The target is a phosphopantetheine attachment site from Noviherbaspirillum humi, possibly one domain of a larger protein, and the starting design is a 94-residue minibinder.

Target sequence: MTTTADLDPGLLAQVGTLLVHVLGLQKDECALRAETPLLHHLPQLDSMGVMQLLTALEEQFGIAVDDSDISSATFETLGSLTAYVAAARQA

Starting design: SRARLRLDEDGVLVFEASDGSVFRFDPADWARLRSPDLTEEEAERLFRKYISLPNLTEEELRFLRRFFSALDAARGPDGRPFVFSEASLRRLAQ

Predicted complex (target, then binder):
Amino acid sequence: MTTTADLDPGLLAQVGTLLVHVLGLQKDECALRAETPLLHHLPQLDSMGVMQLLTALEEQFGIAVDDSDISSATFETLGSLTAYVAAARQA
Amino acid sequence: SRARLRLDEDGVLVFEASDGSVFRFDPADWARLRSPDLTEEEAERLFRKYISLPNLTEEELRFLRRFFSALDAARGPDGRPFVFSEASLRRLAQ
């Protein structure tokens, strides 16, 4: 199981860059760090934002997101989202 | 081709399946799903209503499960309202 402390910095940057792109964020709205909070801190990350981000993650990383993994925990921070992507790529 | 989401001319969410067929929420239900005062009980009732529709394809059922999972995930721990910002809806319209 990949923890946020063990994340590939390259993957973290890729997920963060994708999130900025998908949600139309300004450069200063999302620091590319594992601790960067997402859900409830980015007003752009509403229910539709989650839907759009899931589609983009699946396309860019070749993963399939299980509906049971669509949770507040998964989208809590950039680190938790990146850890999810890392784990999903290995499954 | 690929399944996608869009808004119709009335701003109602439409799911276009890969075979070109479309699924849409009843406009009154969509208005409730967009409301910042939507309760957890109302969201559950709407979920059950839509997954119980006859003749849903697997693709439509997957869309419905994902939509309601995303709706639930986006609510705060204190039951804060489900919010569909205009920016998010405009992104879907592209």
């Amino acid at each position: 199981m990949t923890t946020t402390a063990d994340l590939d910095p390259g993957l973290l940057a890729q997920v963060g860059t994708l999130l900025v792109h998908v949600l139309g964020l300004q450069k200063d709205e999302c620091a590319l760090r594992a601790e960067t909070p997402l859900l409830h801190h980015l007003p752009q990350l509403d229910s539709m934002g989650v839907m759009q981000l899931l589609t983009a993650l699946e396309e860019q990383f070749g993963i399939a997101v299980d509906d049971s993994d669509i949770s507040s925990a998964t989208f809590e921070t950039l680190g938790s989202l990146t850890a999810y992507v890392a784990a999903a790529r290995q499954a | 081709s690929r399944a996608r989401l869009r808004l119709d001319e009335d701003g109602v969410l439409v799911f276009e399946a890969s075979d070109g067929s479309v699924f849409r929420f009843d406009p009154a239900d969509w208005a409730r799903l967009r409301s910042p005062d939507l309760t957890e009980e109302e969201a559950e009732r709407l979920f059950r209503k839509y997954i119980s529709l006859p003749n849903l394809t697997e693709e439509e059922l997957r869309f419905l499960r994902r939509f309601f999972s995303a709706l639930d995930a986006a609510r705060g721990p204190d039951g804060r309202p489900f919010v569909f910002s205009e920016a998010s809806l405009r992104r879907l319209a592209q």

All structures and binding effects here are computed predictions, not measurements.

The binder's third helix lies across target V50, M51, L54 and I70, with its R66 reaching the acidic target residues E58 and D67. The following loop and the fourth helix wrap around target D46, S47 and M48, with binder S85 and S88 hydrogen-bonding to the aspartate. Each step modifies the working design, the best one so far.

## Step 1: R66L and R75Q

Binder R66 forms salt bridges with target E58 and D67 and hydrogen-bonds to the V65 backbone, while binder R75 grazes target H40. Put simply, the pair is predicted to make this binder stick less tightly, and is dropped. L66 keeps some nonpolar contact and Q75 gains a backbone hydrogen bond to target H40, but neither seems to replace the lost charge pairing.

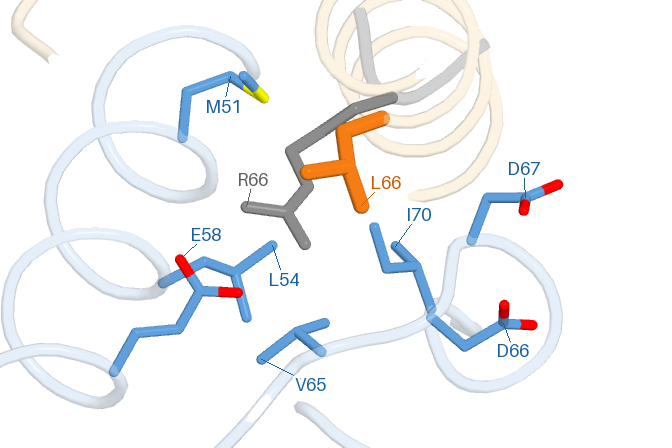
R66L near target E58, V65 and D67, with the old side chain gray, the new one orange and target residues blue. The close-ups each come from a single predicted structure, whose polar contacts are dashed; some don't hold up in repeat predictions, and the text doesn't count them.

## Step 2: L5M, G76L and F84M

Binder L5 and G76 hardly reach target M51 and H40, respectively, and binder F84 rests on target S47 and M48. For these changes, the model expects binding to rise, and all three enter the working design. M5 now meets target M51, M84 stays on target M48, and L76 remains peripheral. Binder F82 and V83 gain backbone hydrogen bonds to target S47 and M48. Flexible methionines may let the loop settle closer, though no change is tested alone.

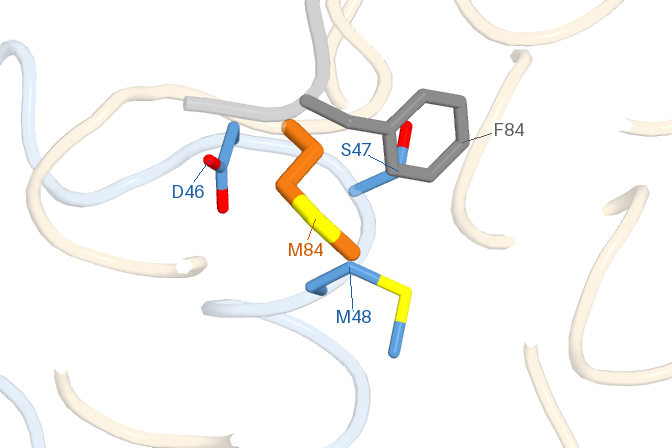
F84M beside target D46, S47 and M48.

## Step 3: A70F and M84Q

Binder A70 sits against target V50 and M51, and binder M84 against target M48. Predicted binding outlook: strongly negative, so neither is kept. The model cannot place the binder reliably, leaving no contacts to interpret. A ring may be too large for position 70, and glutamine too polar for position 84.

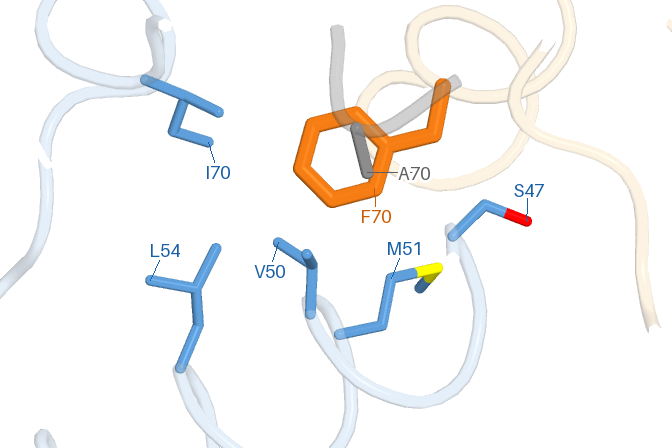
A70F with target S47, V50, M51, L54 and I70.

## Step 4: A70N

Only binder A70, the methyl group facing target V50 and M51, changes here. The A70N variant is a drop, predicted to bind far worse. N70 keeps both neighbors and adds contact and a backbone hydrogen bond with target S47. The likely cost is squeezing a larger, polar group into a tight, mostly nonpolar space.

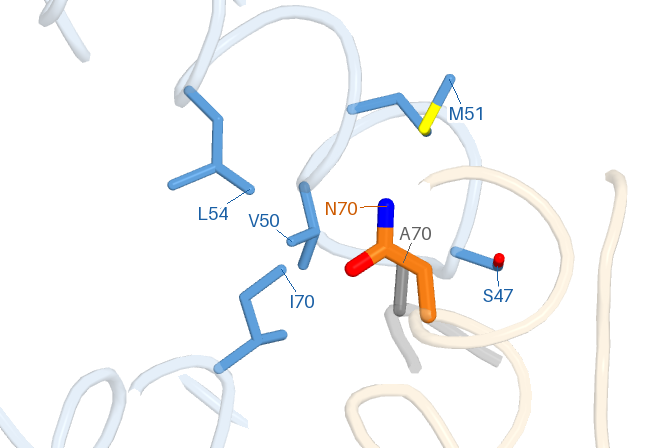
A70N facing target S47, V50 and M51.

## Step 5: S85P

Binder S85 hydrogen-bonds to target D46 through both its backbone and its side chain. Put simply, S85P is predicted to loosen binding, and serine stays. P85 only brushes the aspartate, and binder F82 and V83 lose backbone bonds to target S47 and M48. Proline has neither an amide hydrogen nor a hydroxyl to donate, which probably unseats the loop.

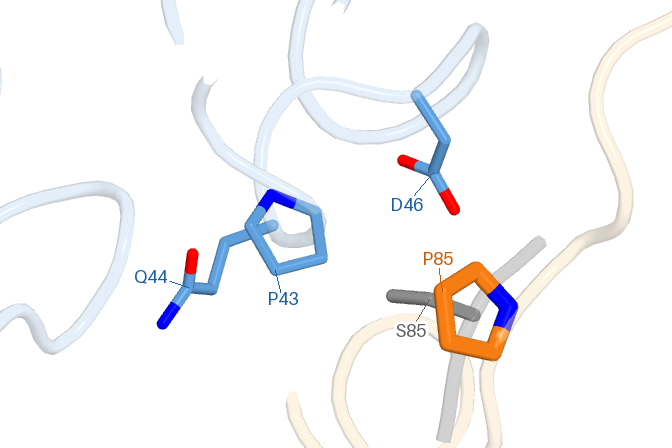
S85P near target P43, Q44 and D46.

## Step 6: R65Y and L92R

Binder R65 lies just within reach of target D67, and binder L92 leans on target M48. For this pair, the model expects binding to fall sharply, so it is discarded. Y65 stays marginal, while R92 leaves target M48 for Q52, and backbone bonds to target S47 disappear. Replacing nonpolar cover on the methionine with a charge is a plausible cause, but R65Y may contribute.

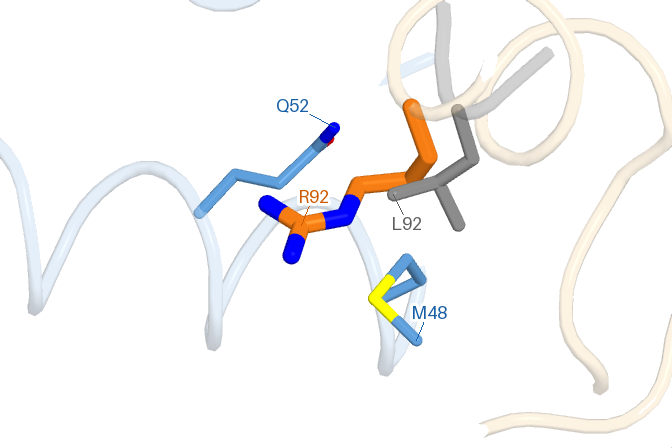
L92R with target M48 and Q52.

## Step 7: S85D

Binder S85, the double hydrogen-bond donor to target D46, becomes aspartate. S85D binding outlook: strongly negative in the model, and it is not kept. D85 retains the backbone bond but brings its negative charge close to that of target D46. Repulsion probably explains why the neighboring loop also loses backbone bonds to target S47 and M48.

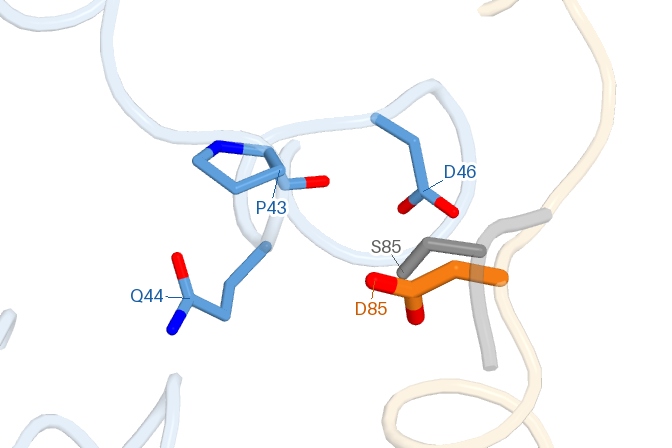
S85D alongside target P43, Q44 and D46.

## Step 8: A70L

Leucine replaces binder A70 against target V50 and M51. The A70L variant is another drop, with far weaker predicted binding. L70 reaches target I70, but binder S69 and A73 lose their hold on that residue. Since a nonpolar replacement also fares badly, size looks like the main problem: the extra bulk may wedge the helix away.

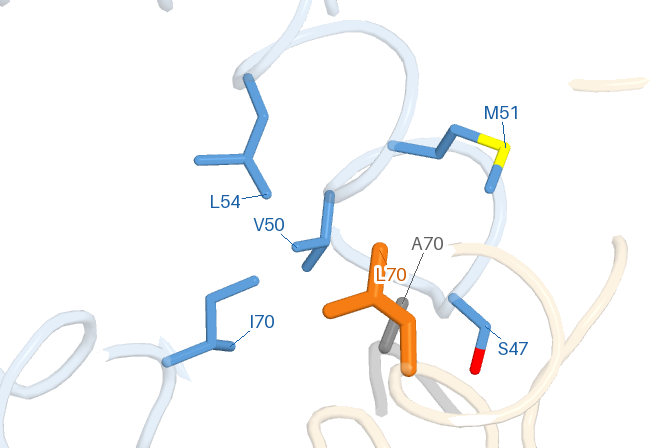
A70L among target V50, M51, L54 and I70.

## Step 9: A70V and R91L

Binder A70 faces target V50 and M51, while binder R91 rests on target L23 and hydrogen-bonds to its backbone and to target Q52. Put simply, the model has this variant sticking less tightly, and it is set aside. V70 spreads onto target S47 and I70 as binder S69 loses contact with the latter. L91 keeps only the nonpolar contact with target L23. Crowding, lost hydrogen bonds or both could be responsible.

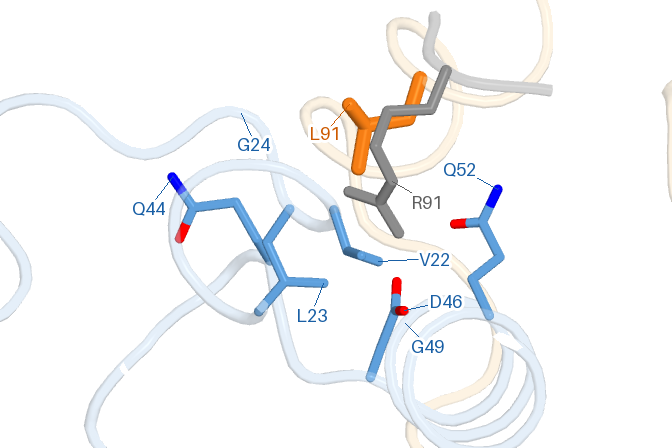
R91L near target V22, L23 and Q52.

## Step 10: A73L, L76Y and V83A

Binder A73 touches target I70 and S71, binder L76 skims target H40, and binder V83 makes backbone bonds with target S47 and M48. For this set, the model expects binding to hold, and the working design is unchanged. L73 extends to target L39, V50, S72 and F75, and Y76 settles on target H40. However, A83 and binder F82 lose their backbone bonds, so gains and losses may cancel.

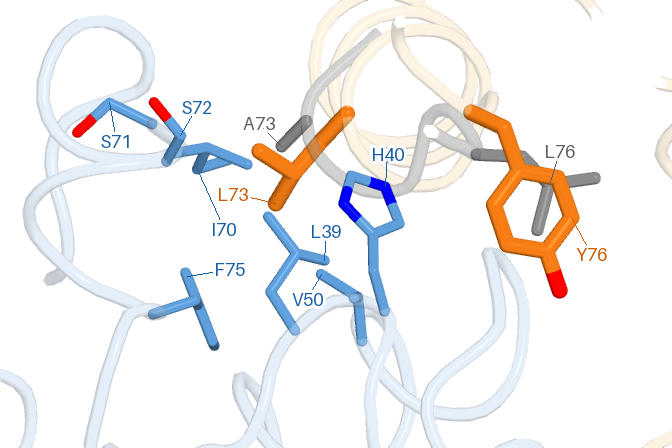
A73L and L76Y with target L39, H40, V50, I70 and F75.

## Step 11: F63G and F67Y

Binder F63 covers target M51, and binder F67 covers both target M48 and M51. Predicted binding outlook: strongly negative, and both phenylalanines stay. Y67 keeps the same partners, but G63 almost loses target M51, and the binder's loop gives up backbone bonds. Removing a ring and putting glycine in a helix seems the likelier cause, although the added hydroxyl could also matter.

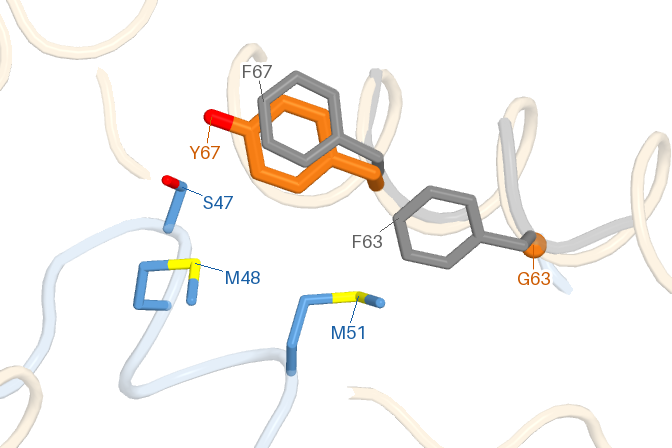
F67Y and F63G around target S47, M48 and M51.

## Step 12: L71W, F82H and V83E

Binder L71 has only glancing contact with target S47. Binder F82 lies on target P43, L45 and D46, and it and V83 make the loop's backbone bonds. This variant is predicted to bring no gain and no loss, and is not adopted. W71 stays marginal, H82 retains target P43 and D46, and E83 scarcely meets the target. The contacts do not explain why losing those backbone bonds costs so little here.

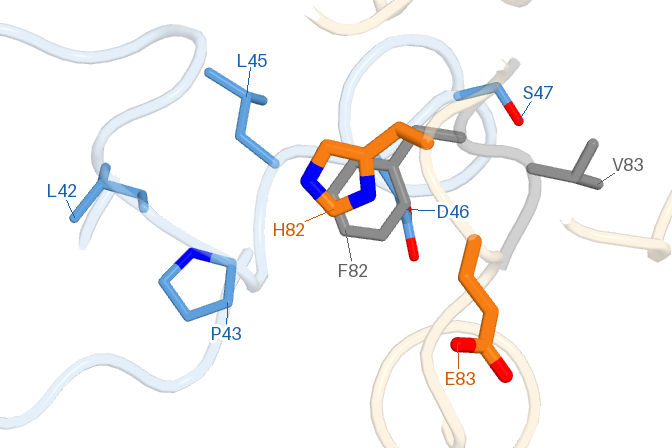
F82H and V83E near target P43, L45, D46 and S47.

## Step 13: A73I and L92M

Binder A73 meets target I70 and S71, and binder L92 meets target M48. Put simply, the pair is predicted to tighten binding, and both join the working design. I73 adds target V50 and F75, M92 stays on target M48, and binder A70 gains a backbone bond to target S47. Filling the nonpolar patch beside position 73 is a likely benefit, consistent with leucine's reach in step 10, though L92M may share the credit.

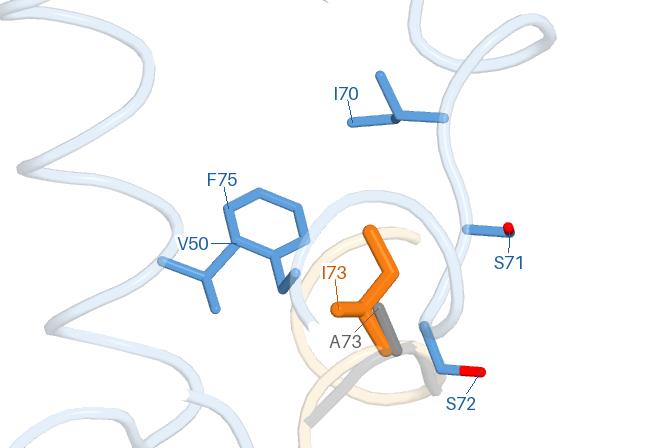
A73I with target V50, I70, S71 and F75.

## Step 14: L71I

Binder L71 sits at the fringe of the interface, just brushing target S47. For L71I, the model expects binding to rise, and it is carried forward. The new isoleucine is no more engaged, but binder W30 now meets target M48 and binder R66 adds a backbone bond to target D67. The effect is probably indirect, through a shift in the binder's own packing.

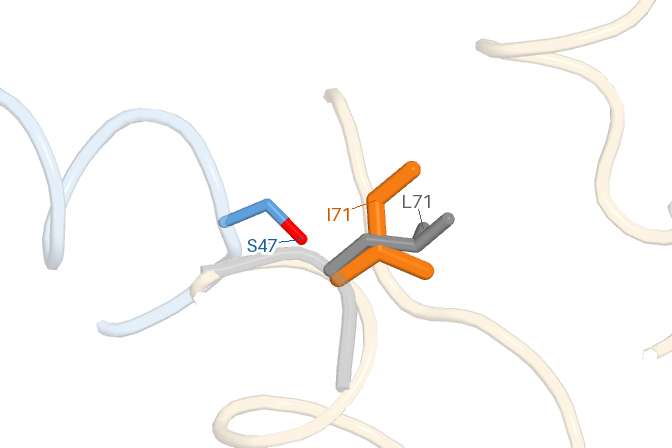
L71I beside target S47.

## Step 15: R62N, V83Q and M84Y

Binder R62 is in faint contact with target D67, binder V83 touches target S47 and bonds to the M48 backbone, and binder M84 lies on target M48. Binding outlook in the model: strongly negative, so none is kept. N62 stays peripheral and Q83 loses the backbone bond. Y84 still meets target M48, but binder W30 and F67 no longer do, suggesting that the ring disturbs the cluster around it.

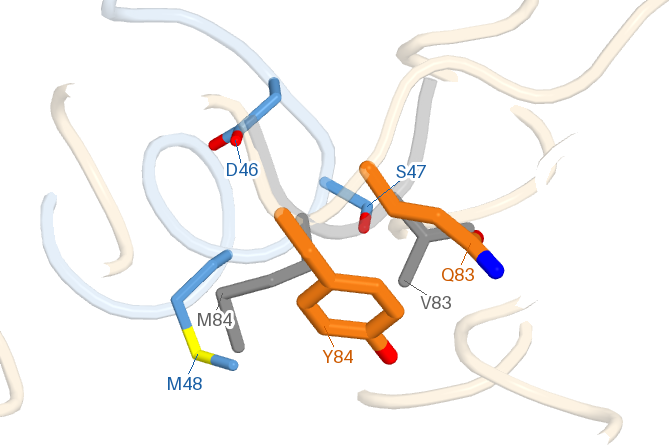
M84Y and V83Q near target D46, S47 and M48.

## Step 16: L13I, R65Y and A70G

Binder L13 touches target M48, binder R65 grazes target D67, and binder A70 fits against target S47, V50 and M51. The variant is a drop, computed to bind far worse. I13 and Y65 keep similar contacts, whereas G70 loses nearly all of alanine's. Glycine may leave a gap and loosen the helix, though the other changes cannot be cleared.

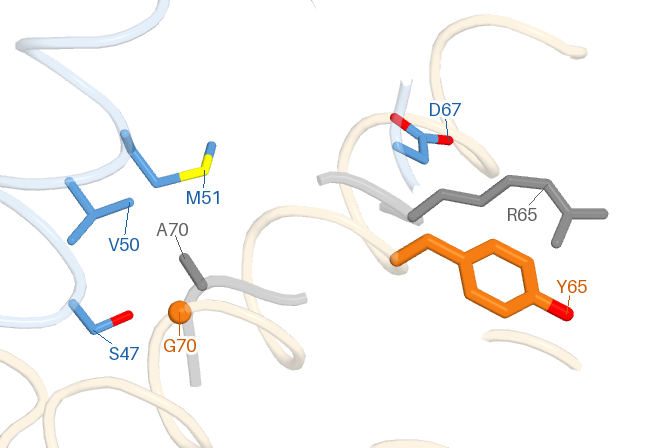
A70G and R65Y with target S47, V50, M51 and D67.

## Step 17: F67W and F82L

Binder F67 spans target M48 and M51, and binder F82 rests on target P43, L45 and D46. Put simply, the pair is predicted to weaken binding greatly, and is discarded. W67 hydrogen-bonds to target S47 but leaves target M48, as does binder W30. L82 loses target P43 and L45. Both changes strip away nonpolar contact, which one new hydrogen bond apparently cannot repay.

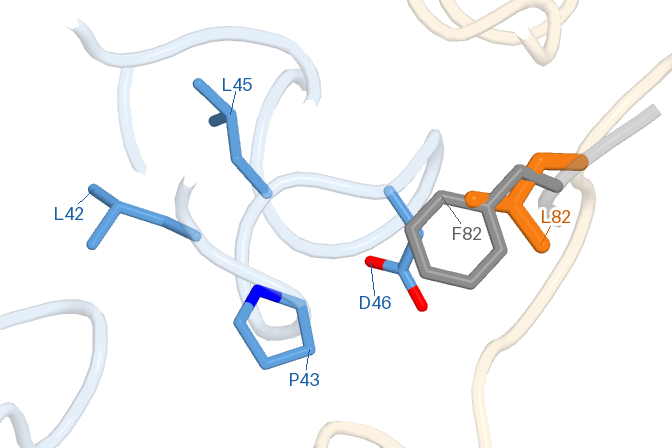
F82L next to target L42, P43, L45 and D46.

## Step 18: R66T and M84K

Binder R66 pairs with target E58 and D67, and binder M84 sits on target M48. For these two, the model expects binding to fall steeply, and neither is retained. T66 touches target M51 and I70 without any salt bridge, and K84 finds no stable partner. Lost charge pairing and a charge beside the target's methionine probably both hurt.

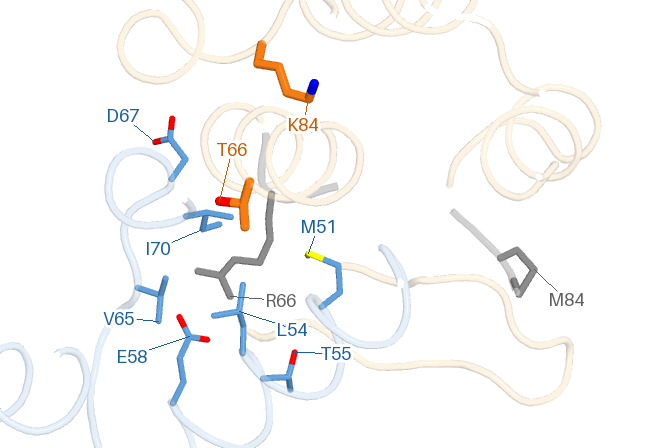
R66T and M84K, with target M51, L54, E58 and D67.

## Step 19: R66E and F82M

Binder R66 bridges target E58 and D67, while binder F82 covers target P43, L45 and D46. Predicted binding outlook: negative, and the working design stands. E66 puts a like charge near target E58, and M82 keeps its backbone bonds but loses target P43 and L45. The result fits an acidic patch that prefers arginine, although F82M may add to the loss.

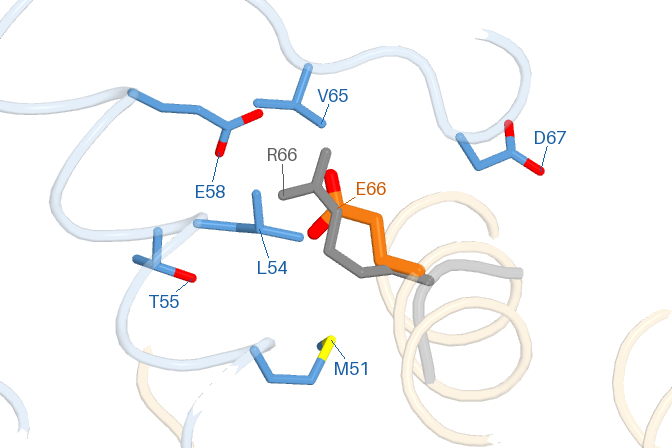
R66E near target M51, E58 and D67.

## What the target favors

The best design is the one from step 14, carrying L5M, L71I, A73I, G76L, F84M and L92M. It is predicted to bind far better than the start, with a confidently modelled interface.

Final design: SRARMRLDEDGVLVFEASDGSVFRFDPADWARLRSPDLTEEEAERLFRKYISLPNLTEEELRFLRRFFSAIDIARLPDGRPFVMSEASLRRMAQ

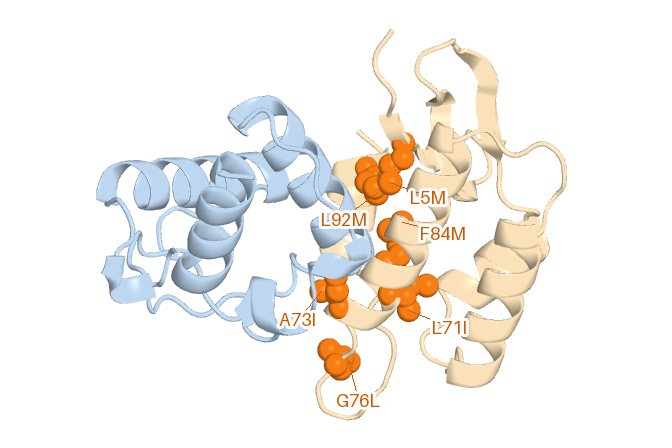
The final complex, with the target pale blue, the binder pale orange and side chains that differ from the start as orange spheres.

The predictions favor nonpolar cover for target M48 and M51, supplied by binder M5, L13, W30, F63, F67, M84 and M92. They favor alanine at binder position 70, tight against target V50 and M51, and a larger aliphatic residue such as isoleucine at 73, toward target I70 and F75. Isoleucine at binder position 71 appears to help indirectly.

Around this core, the model prefers binder R66 for target E58 and D67, and a neutral hydrogen-bond donor, binder S85, for target D46. Binder R91 near target L23 and Q52 also seems worth keeping. A ring at binder position 82 suits target P43, and the loop's backbone bonds to target S47 and M48 often disappear in variants predicted to be weaker, though step 12 tolerates their loss.

The predictions argue against enlarging or removing the methyl at binder position 70, placing acids opposite target D46 or E58, putting proline at binder position 85, and bringing charged or polar side chains against target M48.